Minibinder design against an Acidiphilium LysM repeat-containing protein

Target sequence: MHLAANWIATMDAAIKNPKSALYDAIIKRTVAHYQLRFGKTPGFPALDWRLFKAQLLVESGGPTNPAWSTRPMQIGNPGDAAYGVLRSGVQGSNLIMSVPLKMDISSKSISTPELNIRAAIAYVFTLAAKFHPAQVIDNPKVKHVKVMPGQSLSSIAAAQHTTIQDLVQENPMAAGVLHPGQVLKFQAAHMAIVIAGWKQITPEFLARWYNGGGYDGFGDPAYAAKLKYVLGKLDS

Starting binder sequence: MKKLHDKVDRLIIKLMATDDENEKIKILKKIIRLAKPKELTKHQREEIIVGAEGIKDPEIKKFVEKLKKL

The predicted pose of the binder on its target:
Amino acid sequence: MHLAANWIATMDAAIKNPKSALYDAIIKRTVAHYQLRFGKTPGFPALDWRLFKAQLLVESGGPTNPAWSTRPMQIGNPGDAAYGVLRSGVQGSNLIMSVPLKMDISSKSISTPELNIRAAIAYVFTLAAKFHPAQVIDNPKVKHVKVMPGQSLSSIAAAQHTTIQDLVQENPMAAGVLHPGQVLKFQAAHMAIVIAGWKQITPEFLARWYNGGGYDGFGDPAYAAKLKYVLGKLDS
Amino acid sequence: MKKLHDKVDRLIIKLMATDDENEKIKILKKIIRLAKPKELTKHQREEIIVGAEGIKDPEIKKFVEKLKKL
Repeated sequence: MHLAANWIATMDAAIKNPKSALYDAIIKRTVAHYQLRFGKTPGFPALDWRLFKAQLLVESGGPTNPAWSTRPMQIGNPGDAAYGVLRSGVQGSNLIMSVPLKMDISSKSISTPELNIRAAIAYVFTLAAKFHPAQVIDNPKVKHVKVMPGQSLSSIAAAQHTTIQDLVQENPMAAGVLHPGQVLKFQAAHMAIVIAGWKQITPEFLARWYNGGGYDGFGDPAYAAKLKYVLGKLDS
Repeated sequence: MKKLHDKVDRLIIKLMATDDENEKIKILKKIIRLAKPKELTKHQREEIIVGAEGIKDPEIKKFVEKLKKL
């Protein structure tokens, strides 16, 4: 993919502009937050804060562009789905956002660059997370219950504040036929959506899922190449 | 009723065990054909809502919205 000469010239000037560092601390701090919270979870991606800086530069056009001082990561533009996802806490975003970010998104203008950058990074991690139903143990104390006539796994789970999954996991014979008089062991538990894994956060990932990358006529087909170009310049 | 609940319980076990979106859709549509929302226990409704998270199929979304209202 060839990058346009005028785009290259614009981006080279932006990278050299001392004002391009204005948001470095915000980006580093935000990335460190996710590393601290999720870094020990299975499959958590290797993070390079400079990839998000490259994203900032590509999205905003750099310090001399109006977007730099308003919505430098493009969150909240007309037709942008990400802002609605974050405001509503849907698609797993409620599991990704910190409490301060949730509060700021509900109470402050998204056209504030600091908030816009924090929102964009949270949205990237929302896109990267693999969400899955999982059992969450509420109380580790093992309990027992006798199966009464007419009961099912779900009726016992409701009465005992546990899950069908816990009942089957701790009593493998219960996955088949329940017999009145049978004693089941269990722990108090519930089913919830959890983060079960992660996708890699690469230029191609950001092109596909953050920008659209030209798929189905959306986004910029050069997006990944633009990120790689800027990231290469930041390395030198 | 117990027979219906047992069938749906087994489908919920399968629903929660799979990562495959197409398999989730198949299982959820089986549940929709077997039971009206009011015929499900509260616990079954709660687990189906959790297991259907992120599914975009219109029929499933409509069913889940009905479950949330009960």

All structures and binding effects described here are predictions from scored computer models, not measurements.

Trial 1. Glu47→Pro and Glu53→Ile were applied to the starting binder, the first incumbent. Glu47, in helix 3, hydrogen-bonded to the target's Gln165 and Ile164 backbone and lay against Met191, while Glu53, in a loop, touched target Ile193. The pair was far inferior by the score, and the variant could not be placed reliably on the target. Proline probably both disturbed the helix and removed those bonds, though Ile53 may have contributed.

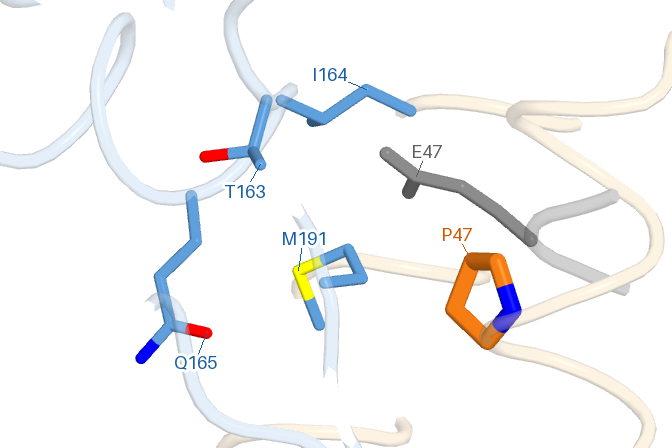
Glu47→Pro near target Ile164, Gln165 and Met191, with the old side chain in gray, the new one in orange and target residues in blue. Dashes in these pictures mark polar contacts in a single prediction; the discussion ignores those that don't recur across predictions.

Trial 2. Asp19→Glu and Thr41→Ala changed two binder loop residues, the first hydrogen-bonded to target His132 and the second only grazing Ser154. Together they were predicted to destabilize the complex. Glu19 touched His132 without bonding, perhaps being too long, and Ala41 remained marginal. The binder's Arg10 and His43 gained bonds to the target backbone, but Asp9 and His43 lost contact with target Ile164, and His43 with Ser154 as well.

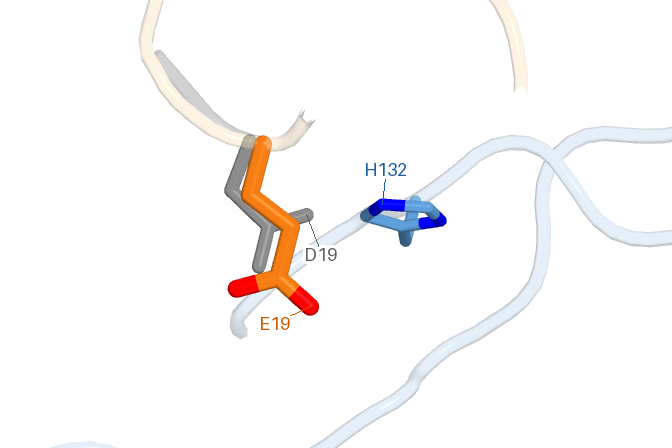
Asp19→Glu beside target His132.

Trial 3. Ile12→Lys and Glu47→Val altered both binder residues at the target's Ile164: Ile12 leaned on it from helix 1, and Glu47 bonded to its backbone. The variant was inferior to the incumbent by the score, and its binding mode was uncertain. Lysine would bring a charge to a hydrophobic contact and valine cannot make glutamate's hydrogen bonds, so either could have been responsible.

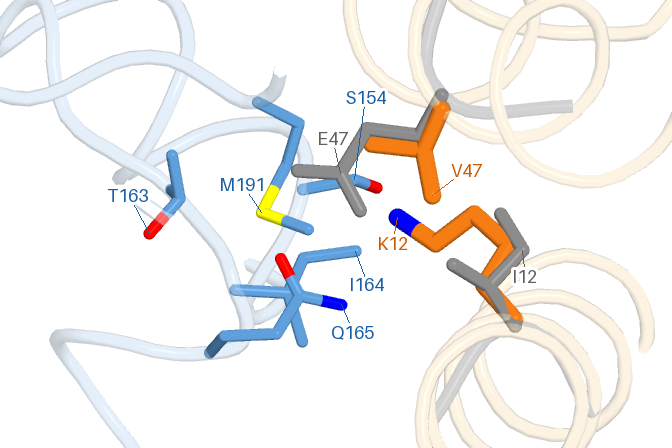
Glu47→Val and Ile12→Lys, overlaid on the earlier pose, near target Ile164, Gln165 and Met191.

Trial 4. Gly51→Ala added a methyl group in binder helix 3, where the glycine just brushed target Pro133. The mutation was predicted to destabilize the complex, and no dependable pose emerged. Alanine usually suits helices better than glycine, so crowding is a possible explanation, though the contacts did not establish it.

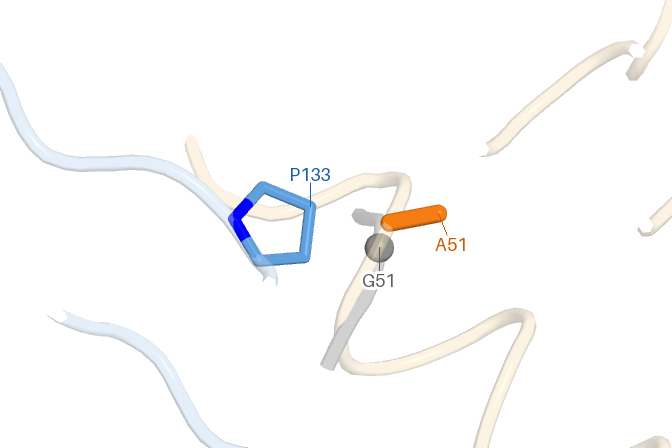
Gly51→Ala beside target Pro133.

Trial 5. Lys2→Glu reversed a charge at the start of binder helix 1, where lysine rested against Gly150 in a target loop. By the score, the result was inferior. Glu2 held no consistent contact with the target, suggesting that lysine's reach or positive charge mattered.

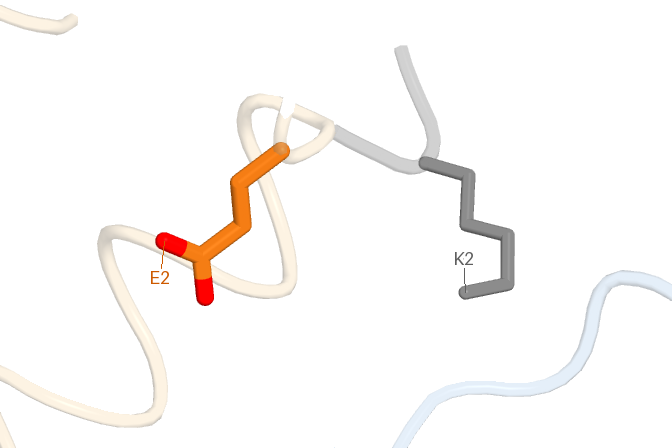
Lys2→Glu, with the old binder overlaid on the new pose and no target residue close enough to draw.

Trial 6. Lys2→Leu put a hydrophobic side chain in place of the lysine touching target Gly150. This was predicted to destabilize the complex. Leu2 found no lasting partner, so hydrophobicity alone appeared not to replace lysine. New bonds from binder Arg10 to the backbone of target Ala175 and Gly176 did not compensate.

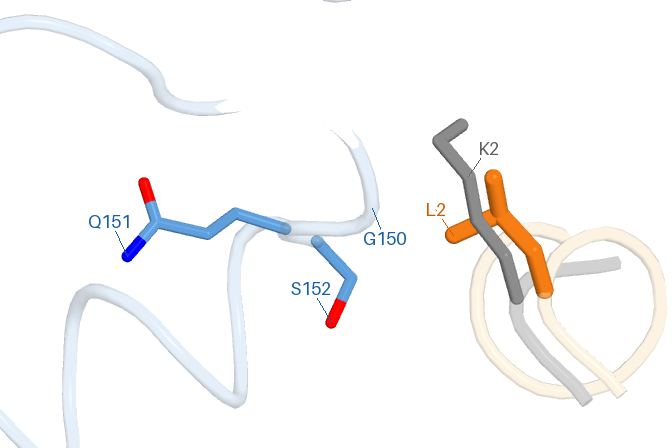
Lys2→Leu near target Gly150, Gln151 and Ser152.

Trial 7. Glu53→Pro changed only the binder loop residue lying against Ile193, on a target strand. The variant proved inferior by the score and could not be positioned with confidence. Proline may have restricted the loop or lacked the reach to cover Ile193.

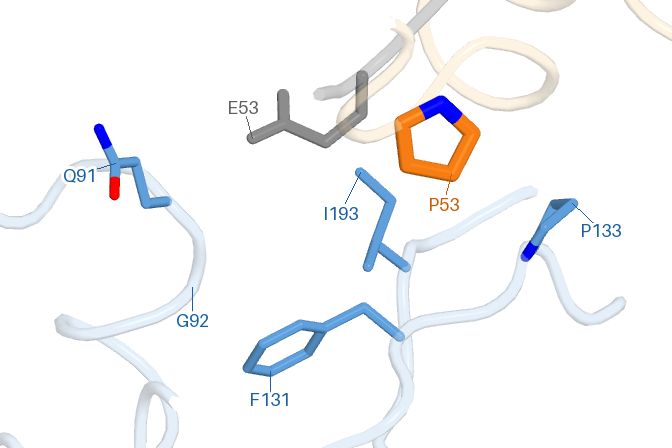
Glu53→Pro near target Phe131, Pro133 and Ile193.

Trial 8. Lys2→Ser shortened the binder side chain that met target Gly150 to a small polar group. Destabilization of the complex was predicted, and the pose was uncertain. With acidic, hydrophobic and small replacements all falling behind, lysine's length, its charge or both seemed useful here.

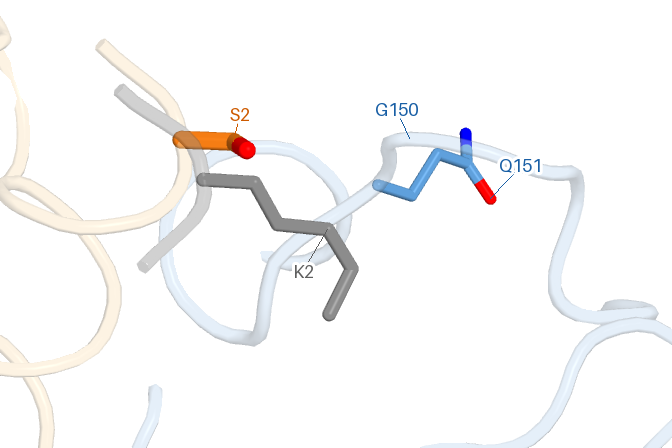
Lys2→Ser near target Gly150 and Gln151.

Trial 9. Ile13→Val was combined with Gln44→Glu. In binder helix 1, Ile13 touched the target's Ile164 and Val168; in helix 3, Gln44 hydrogen-bonded to target Ser154. The combination was inferior by the score. Glu44 kept the bond, but Val13 reached only Val168. Although binder Asp9 gained contact with Leu153, binder His43 lost Ser154 and Glu47 lost its bond to Gln165. The smaller valine plausibly loosened the hydrophobic center, but the added charge could also have mattered.

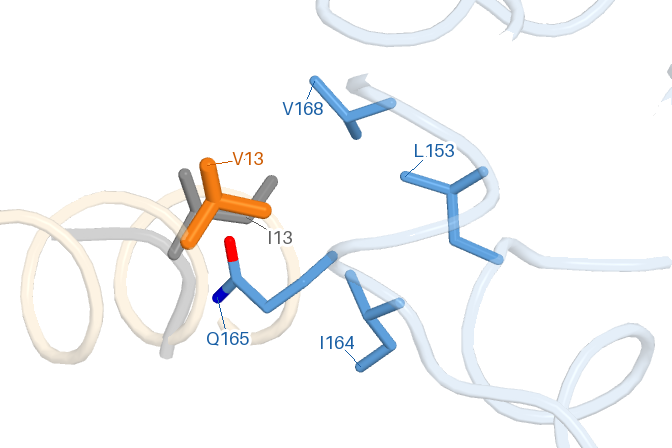
Ile13→Val near target Leu153, Ile164, Gln165 and Val168.

Trial 10. Asp9→Glu and Glu47→Lys changed both of the binder's backbone-binding acids. Asp9, in helix 1, bonded to the backbone of target Leu153 and Ser154 and to the Ser154 side chain, and touched Ile164; Glu47 bonded to Ile164 and Gln165. The pair was predicted to destabilize the complex greatly, leaving no reliable pose. Both acids appeared to cap exposed backbone NH groups at the starts of target helices. A longer acid could misalign at one site, and lysine cannot accept hydrogen bonds at the other.

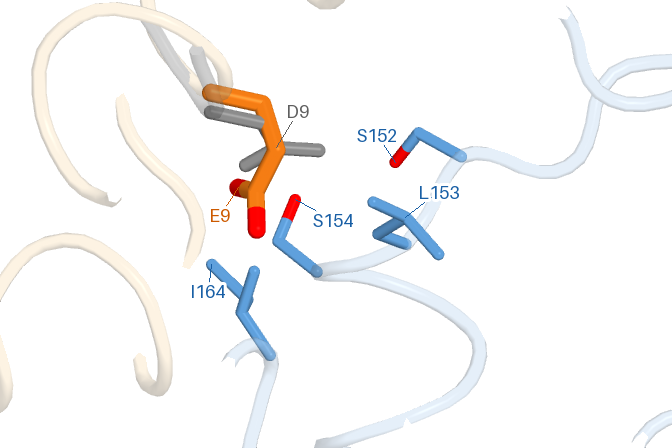
Asp9→Glu, overlaid on the earlier pose, near target Leu153, Ser154 and Ile164.

Trial 11. Met16→Thr replaced a helix 1 residue of the binder that spanned target Pro133, Gln165 and Met191. The score rated it inferior to the incumbent, and its placement was uncertain. Threonine, short and branched next to the backbone, probably could not fill the same space.

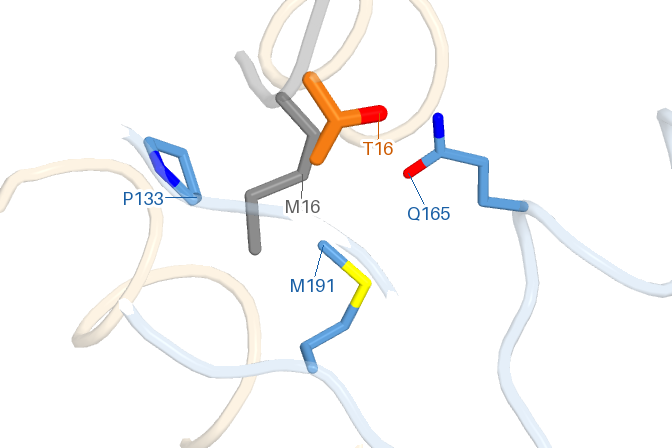
Met16→Thr near target Pro133, Gln165 and Met191.

Trial 12. Asp9→Asn and Arg10→Phe changed neighbors in binder helix 1. Asp9 bonded to target Leu153 and Ser154, whereas Arg10 only skimmed Ala175. This variant was far inferior by the score, with no trustworthy binding mode. Asparagine keeps aspartate's size but loses its charge and one acceptor oxygen, likely making a poorer helix cap. The effect of Phe10 could not be separated from this.

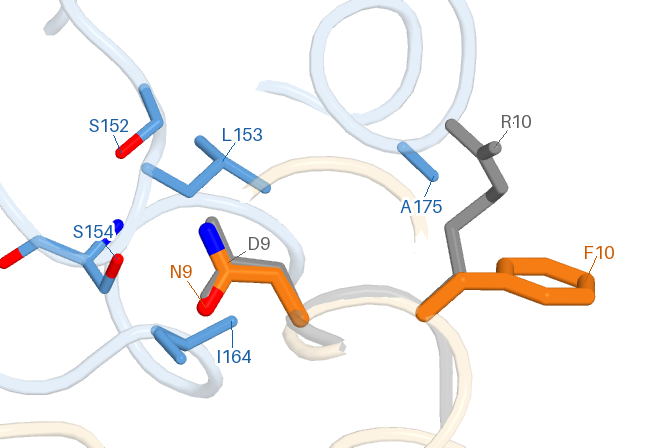
Asp9→Asn and Arg10→Phe, overlaid on the earlier pose, near target Leu153, Ser154 and Ala175.

Trial 13. Met16→Ile kept a hydrophobic binder residue where methionine met target Pro133, Gln165 and Met191. It was predicted to destabilize the complex severely, and no pose was well supported. Isoleucine shares threonine's branching at the beta carbon, which suggested that shape and reach counted for more than hydrophobicity alone.

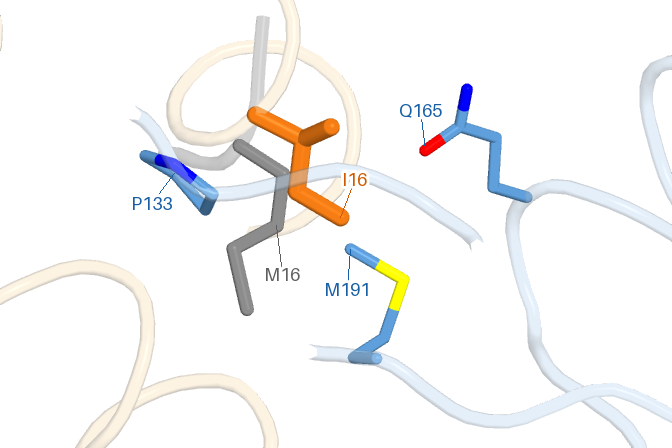
Met16→Ile near target Pro133, Gln165 and Met191.

Trial 14. Asp9→Asn and Glu47→Pro removed the binder carboxylates that bonded to target Leu153 and Ser154 and to Ile164 and Gln165, respectively. By the score, the variant was far inferior, and it lacked a reliable pose. Each mutation had already appeared in a different pair with a similar outcome, consistent with both acids acting as anchors, although neither was tested alone.

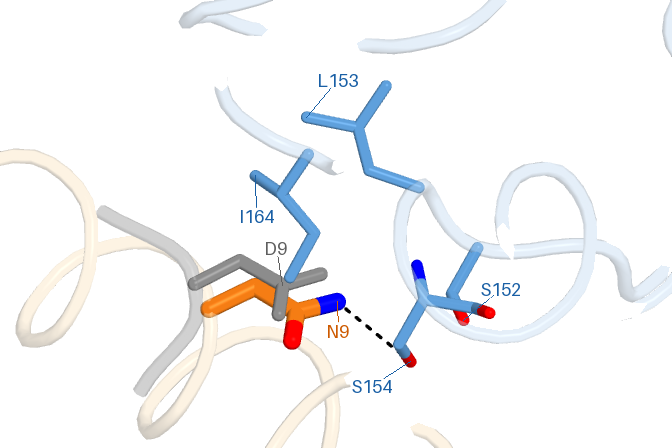
Asp9→Asn near target Leu153, Ser154 and Ile164.

Trial 15. Gln44→His and Glu53→Tyr introduced rings where the binder's Gln44 bonded to target Ser154 and its Glu53 touched Ile193. The pair was predicted to stabilize the complex greatly, and both mutations were carried forward in a new incumbent. His44 preserved the Ser154 bond, while Tyr53 contacted Phe131 as well as Ile193. Elsewhere, binder Met16 lost Pro133 and Val50 lost Ile193. An aromatic ring covering two hydrophobic strand residues was a plausible source of the gain, but His44 may have shared in it.

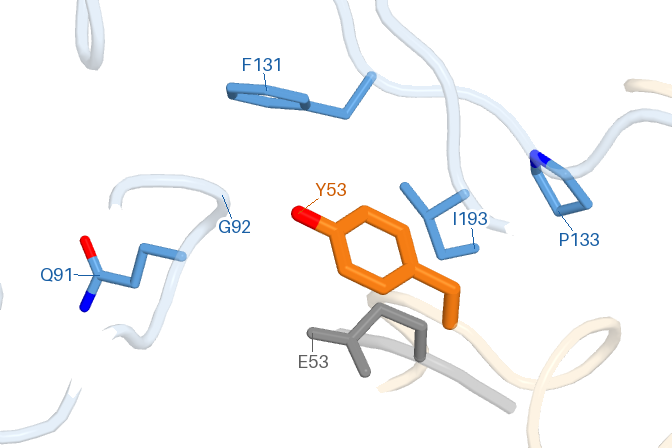
Glu53→Tyr near target Phe131, Pro133 and Ile193.

Trial 16. Met16→Phe was made on that incumbent, in which the binder's methionine touched only target Gln165 and Met191. The variant was superior by the score, and the mutation was retained. Phe16 kept both contacts and regained Pro133. Unlike threonine and isoleucine, phenylalanine is unbranched at the beta carbon, and its broad ring probably reached farther and filled the site better.

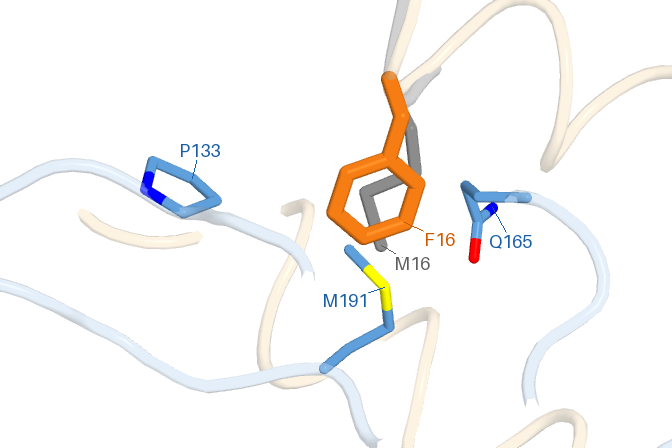
Met16→Phe near target Pro133, Gln165 and Met191.

The best design carried Met16→Phe, Gln44→His and Glu53→Tyr. It was far superior to the starting binder by the score, and its interface was predicted with confidence.

Final binder sequence: MKKLHDKVDRLIIKLFATDDENEKIKILKKIIRLAKPKELTKHHREEIIVGAYGIKDPEIKKFVEKLKKL

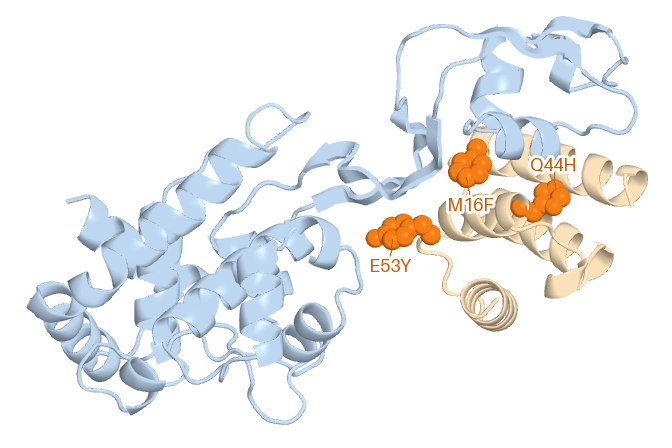
The final complex, with the target in pale blue, the binder in pale orange and the side chains that differ from the start as orange spheres.

For this target, the predictions favored two acidic anchors on the binder: Asp9 at the backbone of target Leu153 and Ser154, and Glu47 at the Ile164 backbone and Gln165. Every variant altering either fell behind, although always with a second mutation present. Between the anchors, the models favored hydrophobic cover of target Ile164 and Val168 by binder Ile12 and Ile13. Binder His43 also lay against Ile164, Ala157 and Ala158, and His44 supplied a hydrogen bond to Ser154.

On the target's strands, the predictions favored aromatic side chains: binder Phe16 across Pro133, Met191 and the neighboring Gln165, and Tyr53, tested only with His44, across Phe131 and Ile193. Binder Val50, never varied, covered Pro133, Met191 and Ala192. At the edges, the preferred designs kept binder Lys2 against target Gly150, Asp19 bonded to His132, and Gly51 near Pro133.

The predictions argued most directly against beta-branched residues at binder position 16, proline at 53, alanine at 51, and glutamate, leucine or serine at 2. Paired mutations also cautioned against disturbing either anchor, placing a charge at 12, shortening 13 or lengthening 19.